# Designing a nanobody against a plasmid stabilization protein

The target is a plasmid stabilization system protein from Yersiniaceae, possibly a single domain of it.

Target sequence: MSRYKIAREAQDDLFDIQRYSQAHWGKAQSDKYLSELSDLFSLLATHPDMGRPVSFHKDLFRFPHQHHVAYFLTTPAGLIFIAIMHKSRSPADTLSMRLHEPEASYQVMLQD

Starting nanobody: EVQLVESGGGLVQAGGSLRLSCVASGILPVFLELAWYRQPPGNERDWVATIGGGTTNYADSVKGRFTVSRDNAKNTLYLQMNSLEPEDTATYYCWDRIYDIWGQGTLVTVSS

Co-folded model of the target and the binder:
Amino acid sequence: MSRYKIAREAQDDLFDIQRYSQAHWGKAQSDKYLSELSDLFSLLATHPDMGRPVSFHKDLFRFPHQHHVAYFLTTPAGLIFIAIMHKSRSPADTLSMRLHEPEASYQVMLQD
Amino acid sequence: EVQLVESGGGLVQAGGSLRLSCVASGILPVFLELAWYRQPPGNERDWVATIGGGTTNYADSVKGRFTVSRDNAKNTLYLQMNSLEPEDTATYYCWDRIYDIWGQGTLVTVSS
Repeated sequence: MSRYKIAREAQDDLFDIQRYSQAHWGKAQSDKYLSELSDLFSLLATHPDMGRPVSFHKDLFRFPHQHHVAYFLTTPAGLIFIAIMHKSRSPADTLSMRLHEPEASYQVMLQD
Repeated sequence: EVQLVESGGGLVQAGGSLRLSCVASGILPVFLELAWYRQPPGNERDWVATIGGGTTNYADSVKGRFTVSRDNAKNTLYLQMNSLEPEDTATYYCWDRIYDIWGQGTLVTVSS
């Protein structure tokens, strides 16, 4: 579906997940997990109200999947995944940096 | 930046087999909606096969002979072509529907 995109930093998160999961779980389980994340992203793009709000940003939502939490922005053009973080990590510093200043967040949304 | 690069084309005799590769950079292929197209000499570009969202689809002319697969660890999409016919002679292109990006193509020549 063309209803979501993955920001550069979230693409890096997914490469890290692929390397970790393949090293610790093997190729078959890593491939299965990545396919599940891909299916989840498509599902969220269709039903964005499944996401739970993240309190410091009105367009920022999260949805957990097994070991990770996906963070995404809603925009008129669809979803933008900005982070996929292990559920044990505190998200605040990472999300703040990836959203930039409040004006930078407006720039992302206004480019629609 | 997402880029696609095809390889593996060449000269092969009818009845033979060939495996094409499409290397994606900047994103894991499981998060793309990828397709193979081909352009026979002097003709328009024709759809061959699509892989995305956990499904695969094939043009009727290649069903049973061509198989699409991907390898997340290598960031690569494959097209396995078996029982090749002279009519399969074409430049083969990899394309992603989400980002609308084409590779430069790889030439396959099937001799009788």

Numbering runs sequentially along each chain, without an antibody scheme. All structures and outcomes here come from computation rather than experiment.

The site combines a strand, the target's Y4 to I6, with helical surfaces spanning R8 to S42. At the start, the binder's CDR1 loop covers the middle: I27 rests on the target's Q11, L28 on L14, F15, Q18 and L34, V30 on L34 and S35, and F31 among I6, L14, L34, L37, S38 and F41. The binder's Y99, in CDR3, meets the strand, while its framework residues N72 and N75 reach the helices.

Each variant is compared with the reference, the best design so far. Mutations are always in the binder, and carry forward only when a variant becomes the reference.

## CDR1 against the helices

Problem: What does I27M/L28S/F31M/R97T, in CDR1 and CDR3, do to the starting design?

Solution: It ranks lower, and no reliable pose emerges. Serine is small and polar where L28 covers the target's L14 and F15, and methionine lacks the ring that F31 sets against L37 and F41. Poorer hydrophobic packing is plausible, though no single mutation can be blamed.

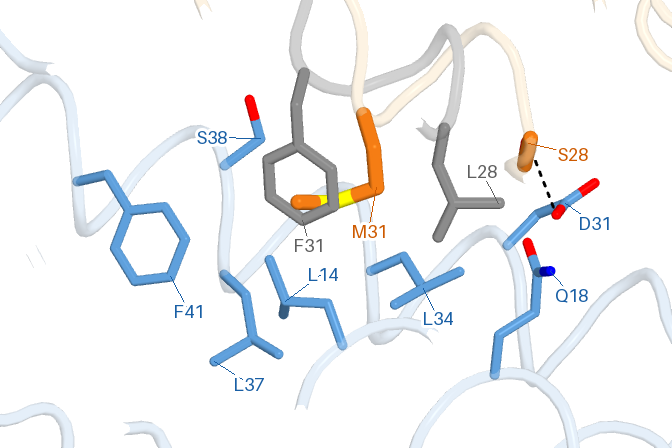
F31M and L28S near the target's L14, L34 and F41, with old side chains gray, new ones orange and target residues blue. These views use one predicted model apiece and draw its polar contacts as dashes; the text follows the consensus of the predictions, so the two can differ.

Problem: How does G26Y, at the start of CDR1, fare?

Solution: Predicted affinity is lower. G26 only grazes the target's Q11 and F15, and with tyrosine the binder's placement becomes uncertain. A bulky ring may fit poorly here.

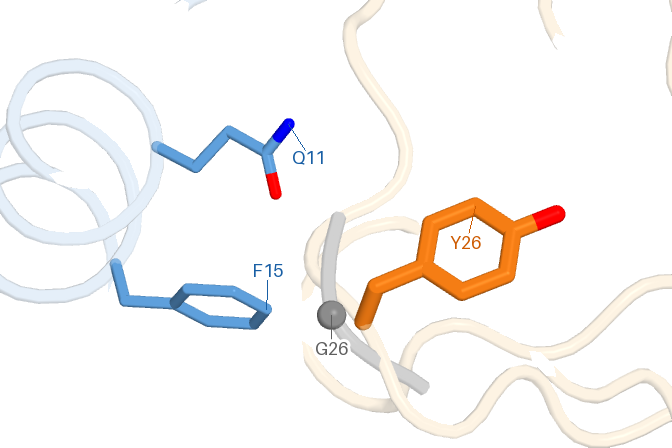
G26Y laid onto the reference pose, beside the target's Q11 and F15.

## CDR2 and the middle of CDR1

Problem: What follows from P29I/G52R/G53S/G54D, in CDR1 and CDR2?

Solution: The variant ranks higher and becomes the reference. S53 hydrogen-bonds to the target's D39, which glycine hardly reaches, and a hydroxyl suits that carboxylate. R52 brushes the target's M1, while I29 and D54 make no lasting contact. Elsewhere, the binder's R97 settles against M1 and N72 loses its hydrogen bond to the target's D31. The serine may explain the gain, but is not tested alone.

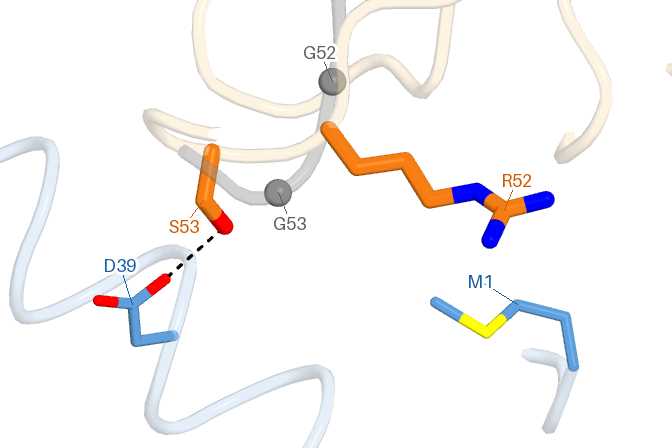
G53S and G52R with the target's D39 and M1.

Problem: What about F31Y/R52I/Y99F, one mutation in each loop?

Solution: Predicted affinity is far lower, and the complex is poorly defined. F31Y brings a hydroxyl into a mostly nonpolar pocket, which may be costly. Y99F removes one from the residue lying on the target's K5, and R52I removes a charge. Their effects cannot be separated.

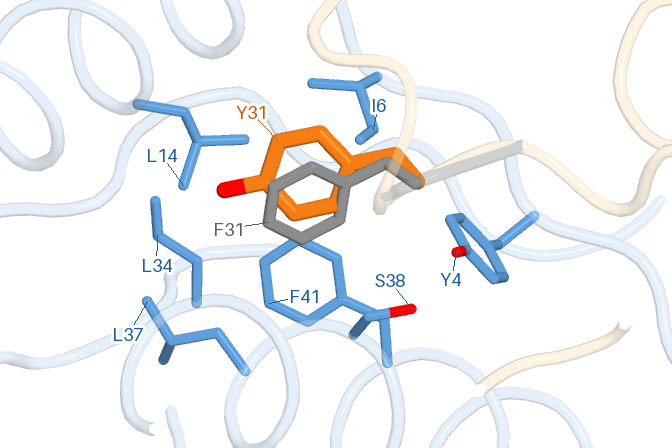
F31Y laid onto the reference pose, among the target's I6, L14, L37 and F41.

Problem: How does F31W do on its own?

Solution: It is expected to hurt greatly, and leaves no trustworthy pose. Tryptophan is also aromatic, so the likely difficulty is fitting its larger rings where phenylalanine sits among the target's I6, L14, L37 and F41.

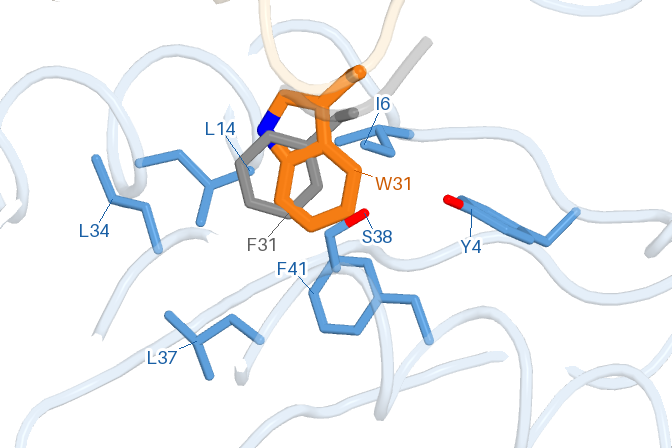
F31W with the target's I6, L14, L34, L37 and F41.

Problem: What is the effect of G26R/T56I/R97K, spread across the loops?

Solution: Predicted affinity is higher, making this the reference. The mutated residues do not explain why: R26 lies near the target's like-charged R8, I56 has no stable contact, and K97 touches M1 less than arginine does. The benefit may be indirect, since the binder's N72 regains its bond to the target's D31 and adds a backbone hydrogen bond with Q18.

In this reference's model, the binder's R52 also hydrogen-bonds to the target's S38 and S42, D54 to S35, and the backbone of F31 to Y4.

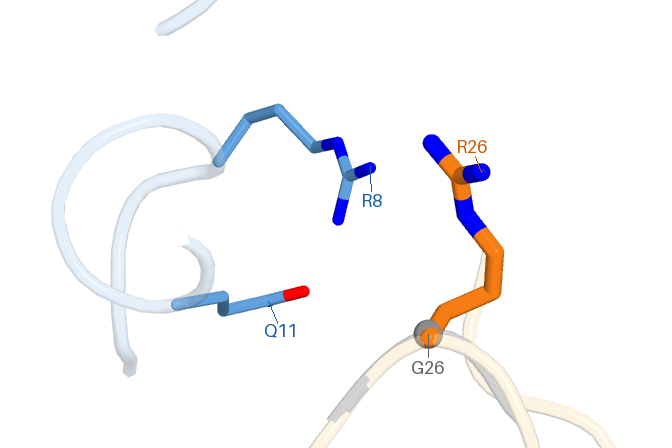
G26R beside the target's R8 and Q11.

## CDR2 and the polar face of the helix

Problem: How does E33R/R52L/D54M, in CDR1 and CDR2, compare?

Solution: It ranks lower. R33 hydrogen-bonds to the target's S38 and S42, taking over the partners of R52, whereas E33 only skims M1. However, L52 and M54 have no steady contact, and the bonds to the target's S35 and D31 disappear. The new arginine apparently cannot offset these losses.

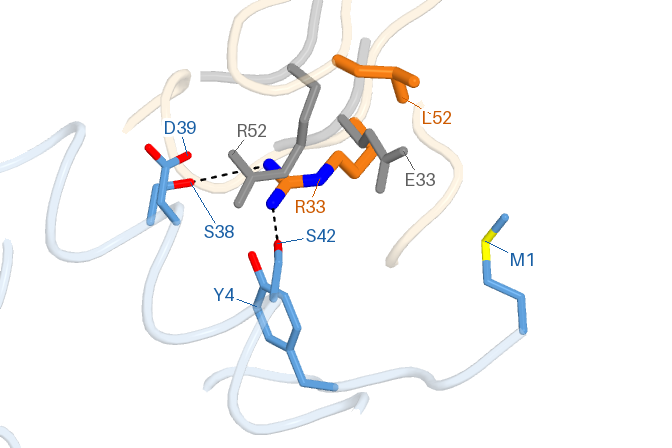
E33R and R52L near the target's S38, D39 and S42.

Problem: Where does L28I/R52P/S53P, in the same loops, rank?

Solution: It ranks lower than the reference. I28 keeps leucine's partners, but the prolines cannot donate hydrogen bonds, and CDR2 loses those to the target's S38, D39 and S42. Backbone bonds with Y4 and Q18 also go. The binder's V30 shifts its packing from the target's L34 to S38, and A73 meets the target's K27. The prolines are the likelier cause, though unproven.

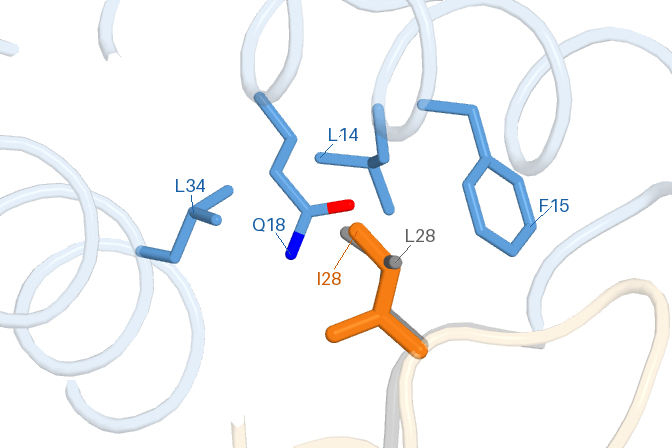
L28I against the target's L14, F15, Q18 and L34.

Problem: What does R52L do alone?

Solution: This mutation is expected to hurt. Arginine reaches the target's S38 and S42 with hydrogen-bond donors, whereas the shorter, nonpolar leucine finds no steady partner. The binder's N72 also lets go of the target's D31. This suggests that R52 contributes through its polar tip.

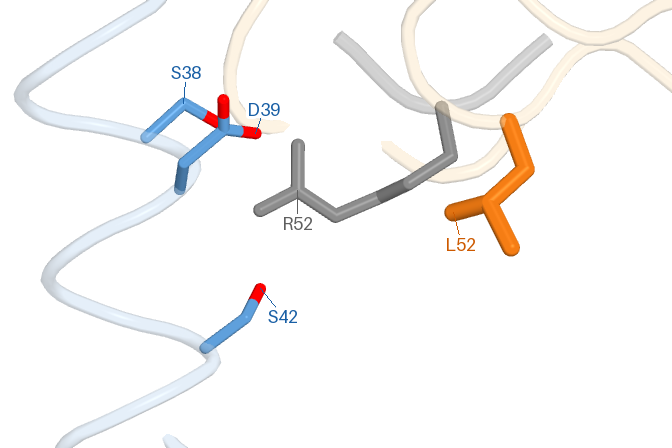
R52L with the target's S38, D39 and S42.

Problem: What comes of F31V/E33P/S53D, in CDR1 and CDR2?

Solution: The variant ranks far lower, with no dependable pose. Valine probably underfills the pocket that holds F31, proline may distort the backbone, and aspartate brings negative charge toward the target's D39. Any of these could contribute.

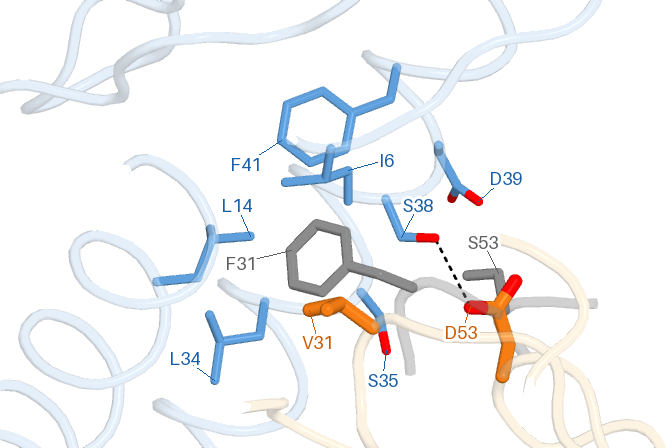
F31V and S53D with the target's I6, L14, D39 and F41.

## The strand and the surrounding contacts

Problem: How does R26D/R52N/I98M/Y99Q, which alters every loop, perform?

Solution: Predicted affinity is much lower. D26 removes the like-charge pairing with the target's R8, but only grazes Q11 and F15, and N52 loses the bonds to S38 and S42. Along the target's strand, Q99 gives up tyrosine's packing on K5 and hydrogen bond to the I6 backbone. M98 scarcely meets Y4, where isoleucine packs, and F31 loses its backbone bond there. Loosening both sides of the site probably explains the large drop.

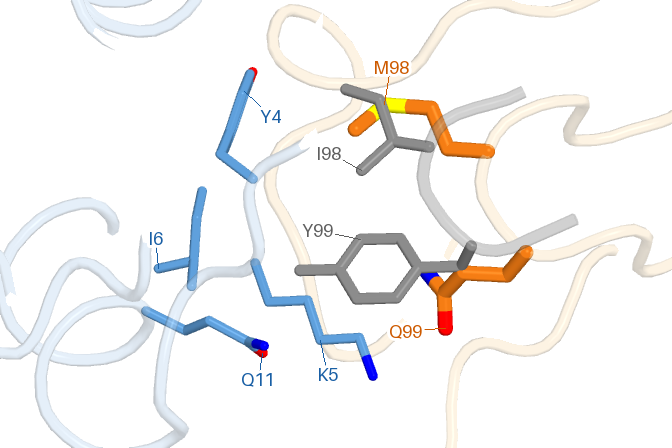
Y99Q and I98M beside the target's Y4, K5 and I6.

Problem: What happens with L28K/S53T/Y99D?

Solution: These mutations are expected to hurt badly, and the binder has no convincing placement. Lysine puts a charge where L28 covers the target's L14 and F15, and aspartate removes the ring lying on K5. Threonine retains a hydroxyl and seems milder, although its effect is not isolated.

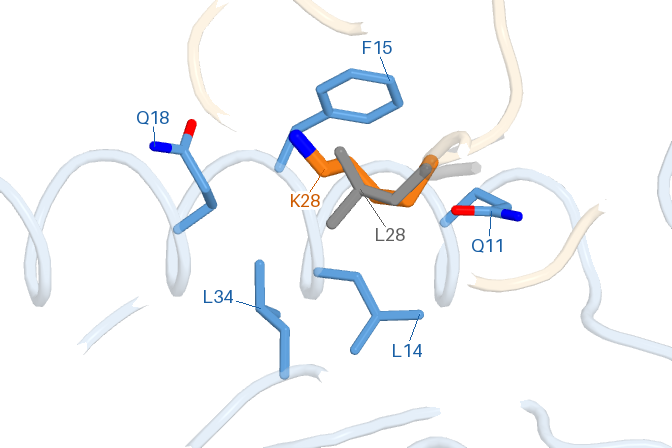
L28K near the target's L14, F15, Q18 and L34.

Problem: What does V30I, one extra carbon in CDR1, do?

Solution: It ranks lower. Both residues pack on the target's L34 and S35 and make a backbone hydrogen bond with S38, so the contacts leave the difference unexplained.

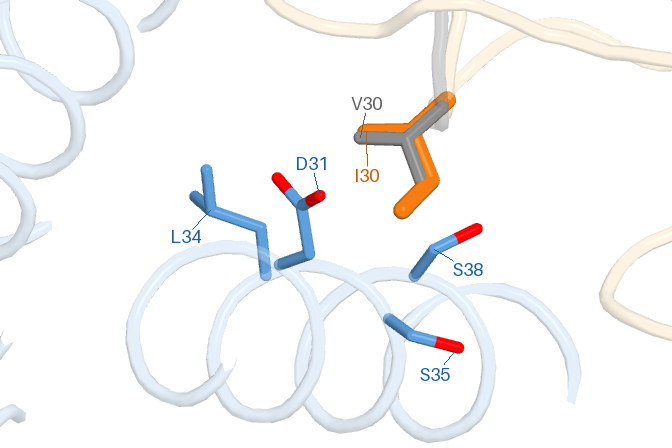
V30I against the target's L34, S35 and S38.

Problem: How does I27S/R52P/Y99M turn out?

Solution: Predicted affinity is far lower, and the pose is unresolved. Serine offers less surface than I27 to the target's Q11, proline cannot replace the hydrogen bonds of R52, and methionine lacks the ring and hydroxyl of Y99. The losses may add up.

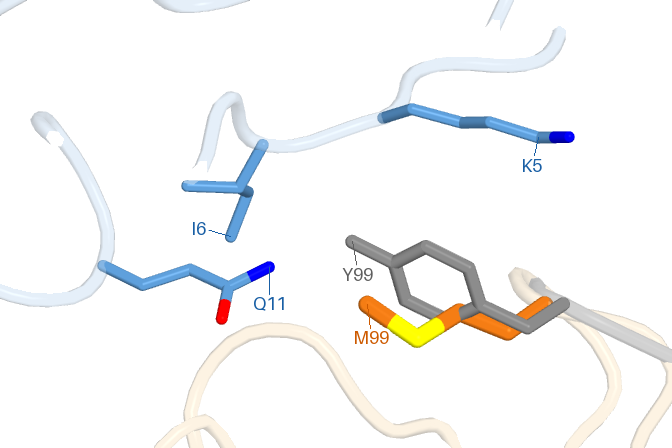
Y99M laid onto the reference pose, near the target's K5, I6 and Q11.

Problem: What is the result of S53D by itself?

Solution: Predicted affinity is lower. Serine's hydrogen bond to the target's D39 vanishes, and aspartate finds no replacement, consistent with repulsion between carboxylates. Farther away, the binder's V30, F31 and N72 lose contacts with the target's L34, Y4 and D31, respectively.

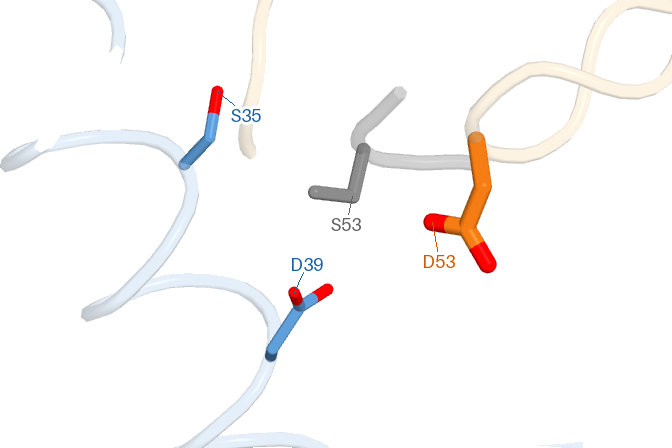
S53D near the target's S35 and D39.

## CDR1 and the hydrophobic patch

Problem: How does L28V, a shorter side chain in CDR1, fare?

Solution: It is expected to help, and the variant becomes the reference. Valine keeps the target's L14 and F15 while giving up Q18 and L34, and the binder's N75 now packs on F15, as it does in the starting design. The smaller residue may let the neighboring framework sit closer.

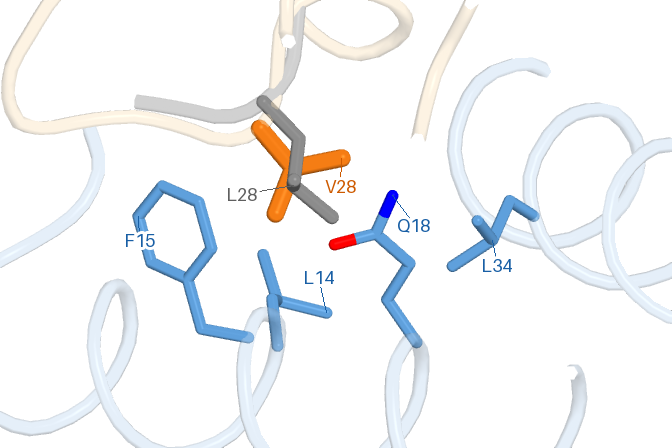
L28V with the target's L14, F15, Q18 and L34.

Problem: What does I27W do next door?

Solution: The variant ranks far lower. Isoleucine packs on the target's I6 and Q11 in this reference; tryptophan keeps Q11 but trades I6 for M109. The large ring seems unable to use the same space, and its new contact does not compensate.

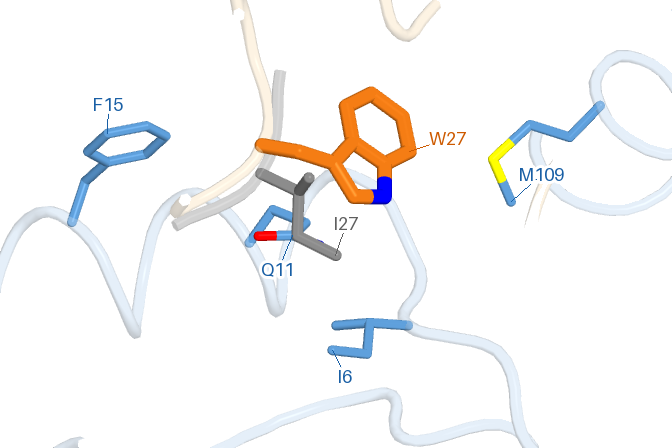
I27W with the target's I6, Q11, F15 and M109.

Problem: What about V28I/F31Y/S53A/K97L, across all the loops?

Solution: Predicted affinity is much lower, with no reliable complex. Tyrosine adds a hydroxyl to the pocket around F31, alanine removes the one that bonds to the target's D39, and isoleucine adds bulk by L14 and F15. K97 has little contact to lose. Both variants containing F31Y fare poorly, which casts suspicion on it without isolating it.

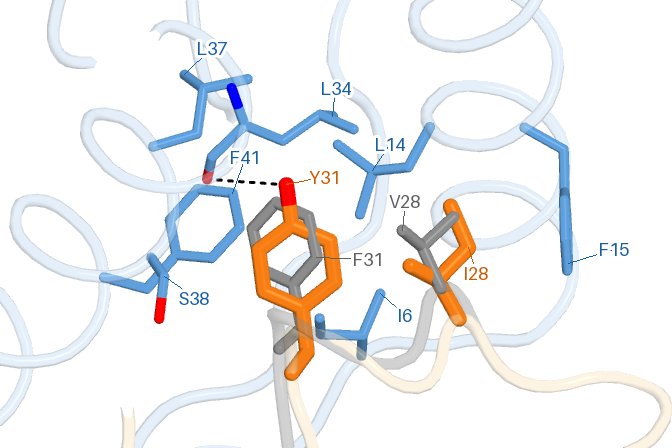
F31Y and V28I among the target's I6, L14, F15 and F41.

## The whole interface

The best design carries G26R/L28V/P29I/G52R/G53S/G54D/T56I/R97K. It ranks far higher than the start, and its interface is predicted with confidence.

Final nanobody: EVQLVESGGGLVQAGGSLRLSCVASRIVIVFLELAWYRQPPGNERDWVATIRSDTINYADSVKGRFTVSRDNAKNTLYLQMNSLEPEDTATYYCWDKIYDIWGQGTLVTVSS

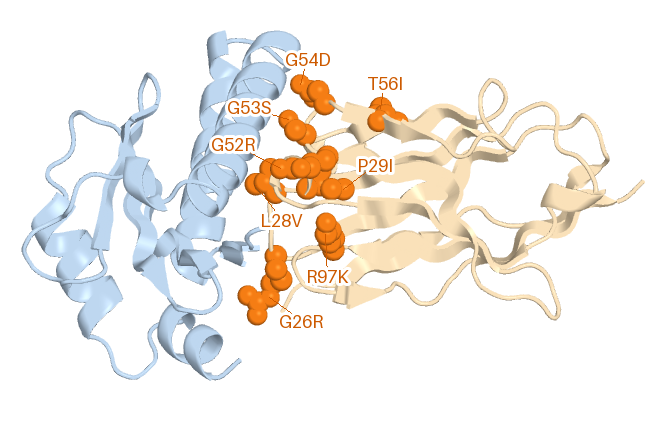
The final complex, with the target pale blue, the binder pale orange and side chains that differ from the start as orange spheres.

The predictions favor a closely fitted hydrophobic CDR1. Binder position 31 suits phenylalanine, among the target's I6, L14, L37 and F41; every variant replacing it ranks lower. Around it, the preferred residues are isoleucine at 27, on the target's I6 and Q11, valine at 28, on L14 and F15, and valine at 30, on L34. Extra bulk at these positions is best avoided, as is tyrosine at 26.

The target's polar helix face favors hydrogen-bonding side chains in CDR2: the binder's R52 for S42 and serine at 53 for D39, with D54 reaching S35, though its contribution is not isolated. Leucine at 52 and aspartate at 53 are each expected to hurt.

On the strand side, the models support keeping the binder's I98 on the target's Y4 and Y99 on K5 and I6, although these are only changed in combination. The binder's framework residues N72 and N75 complete the predicted interface, at the target's Q18, D31, L34 and F15.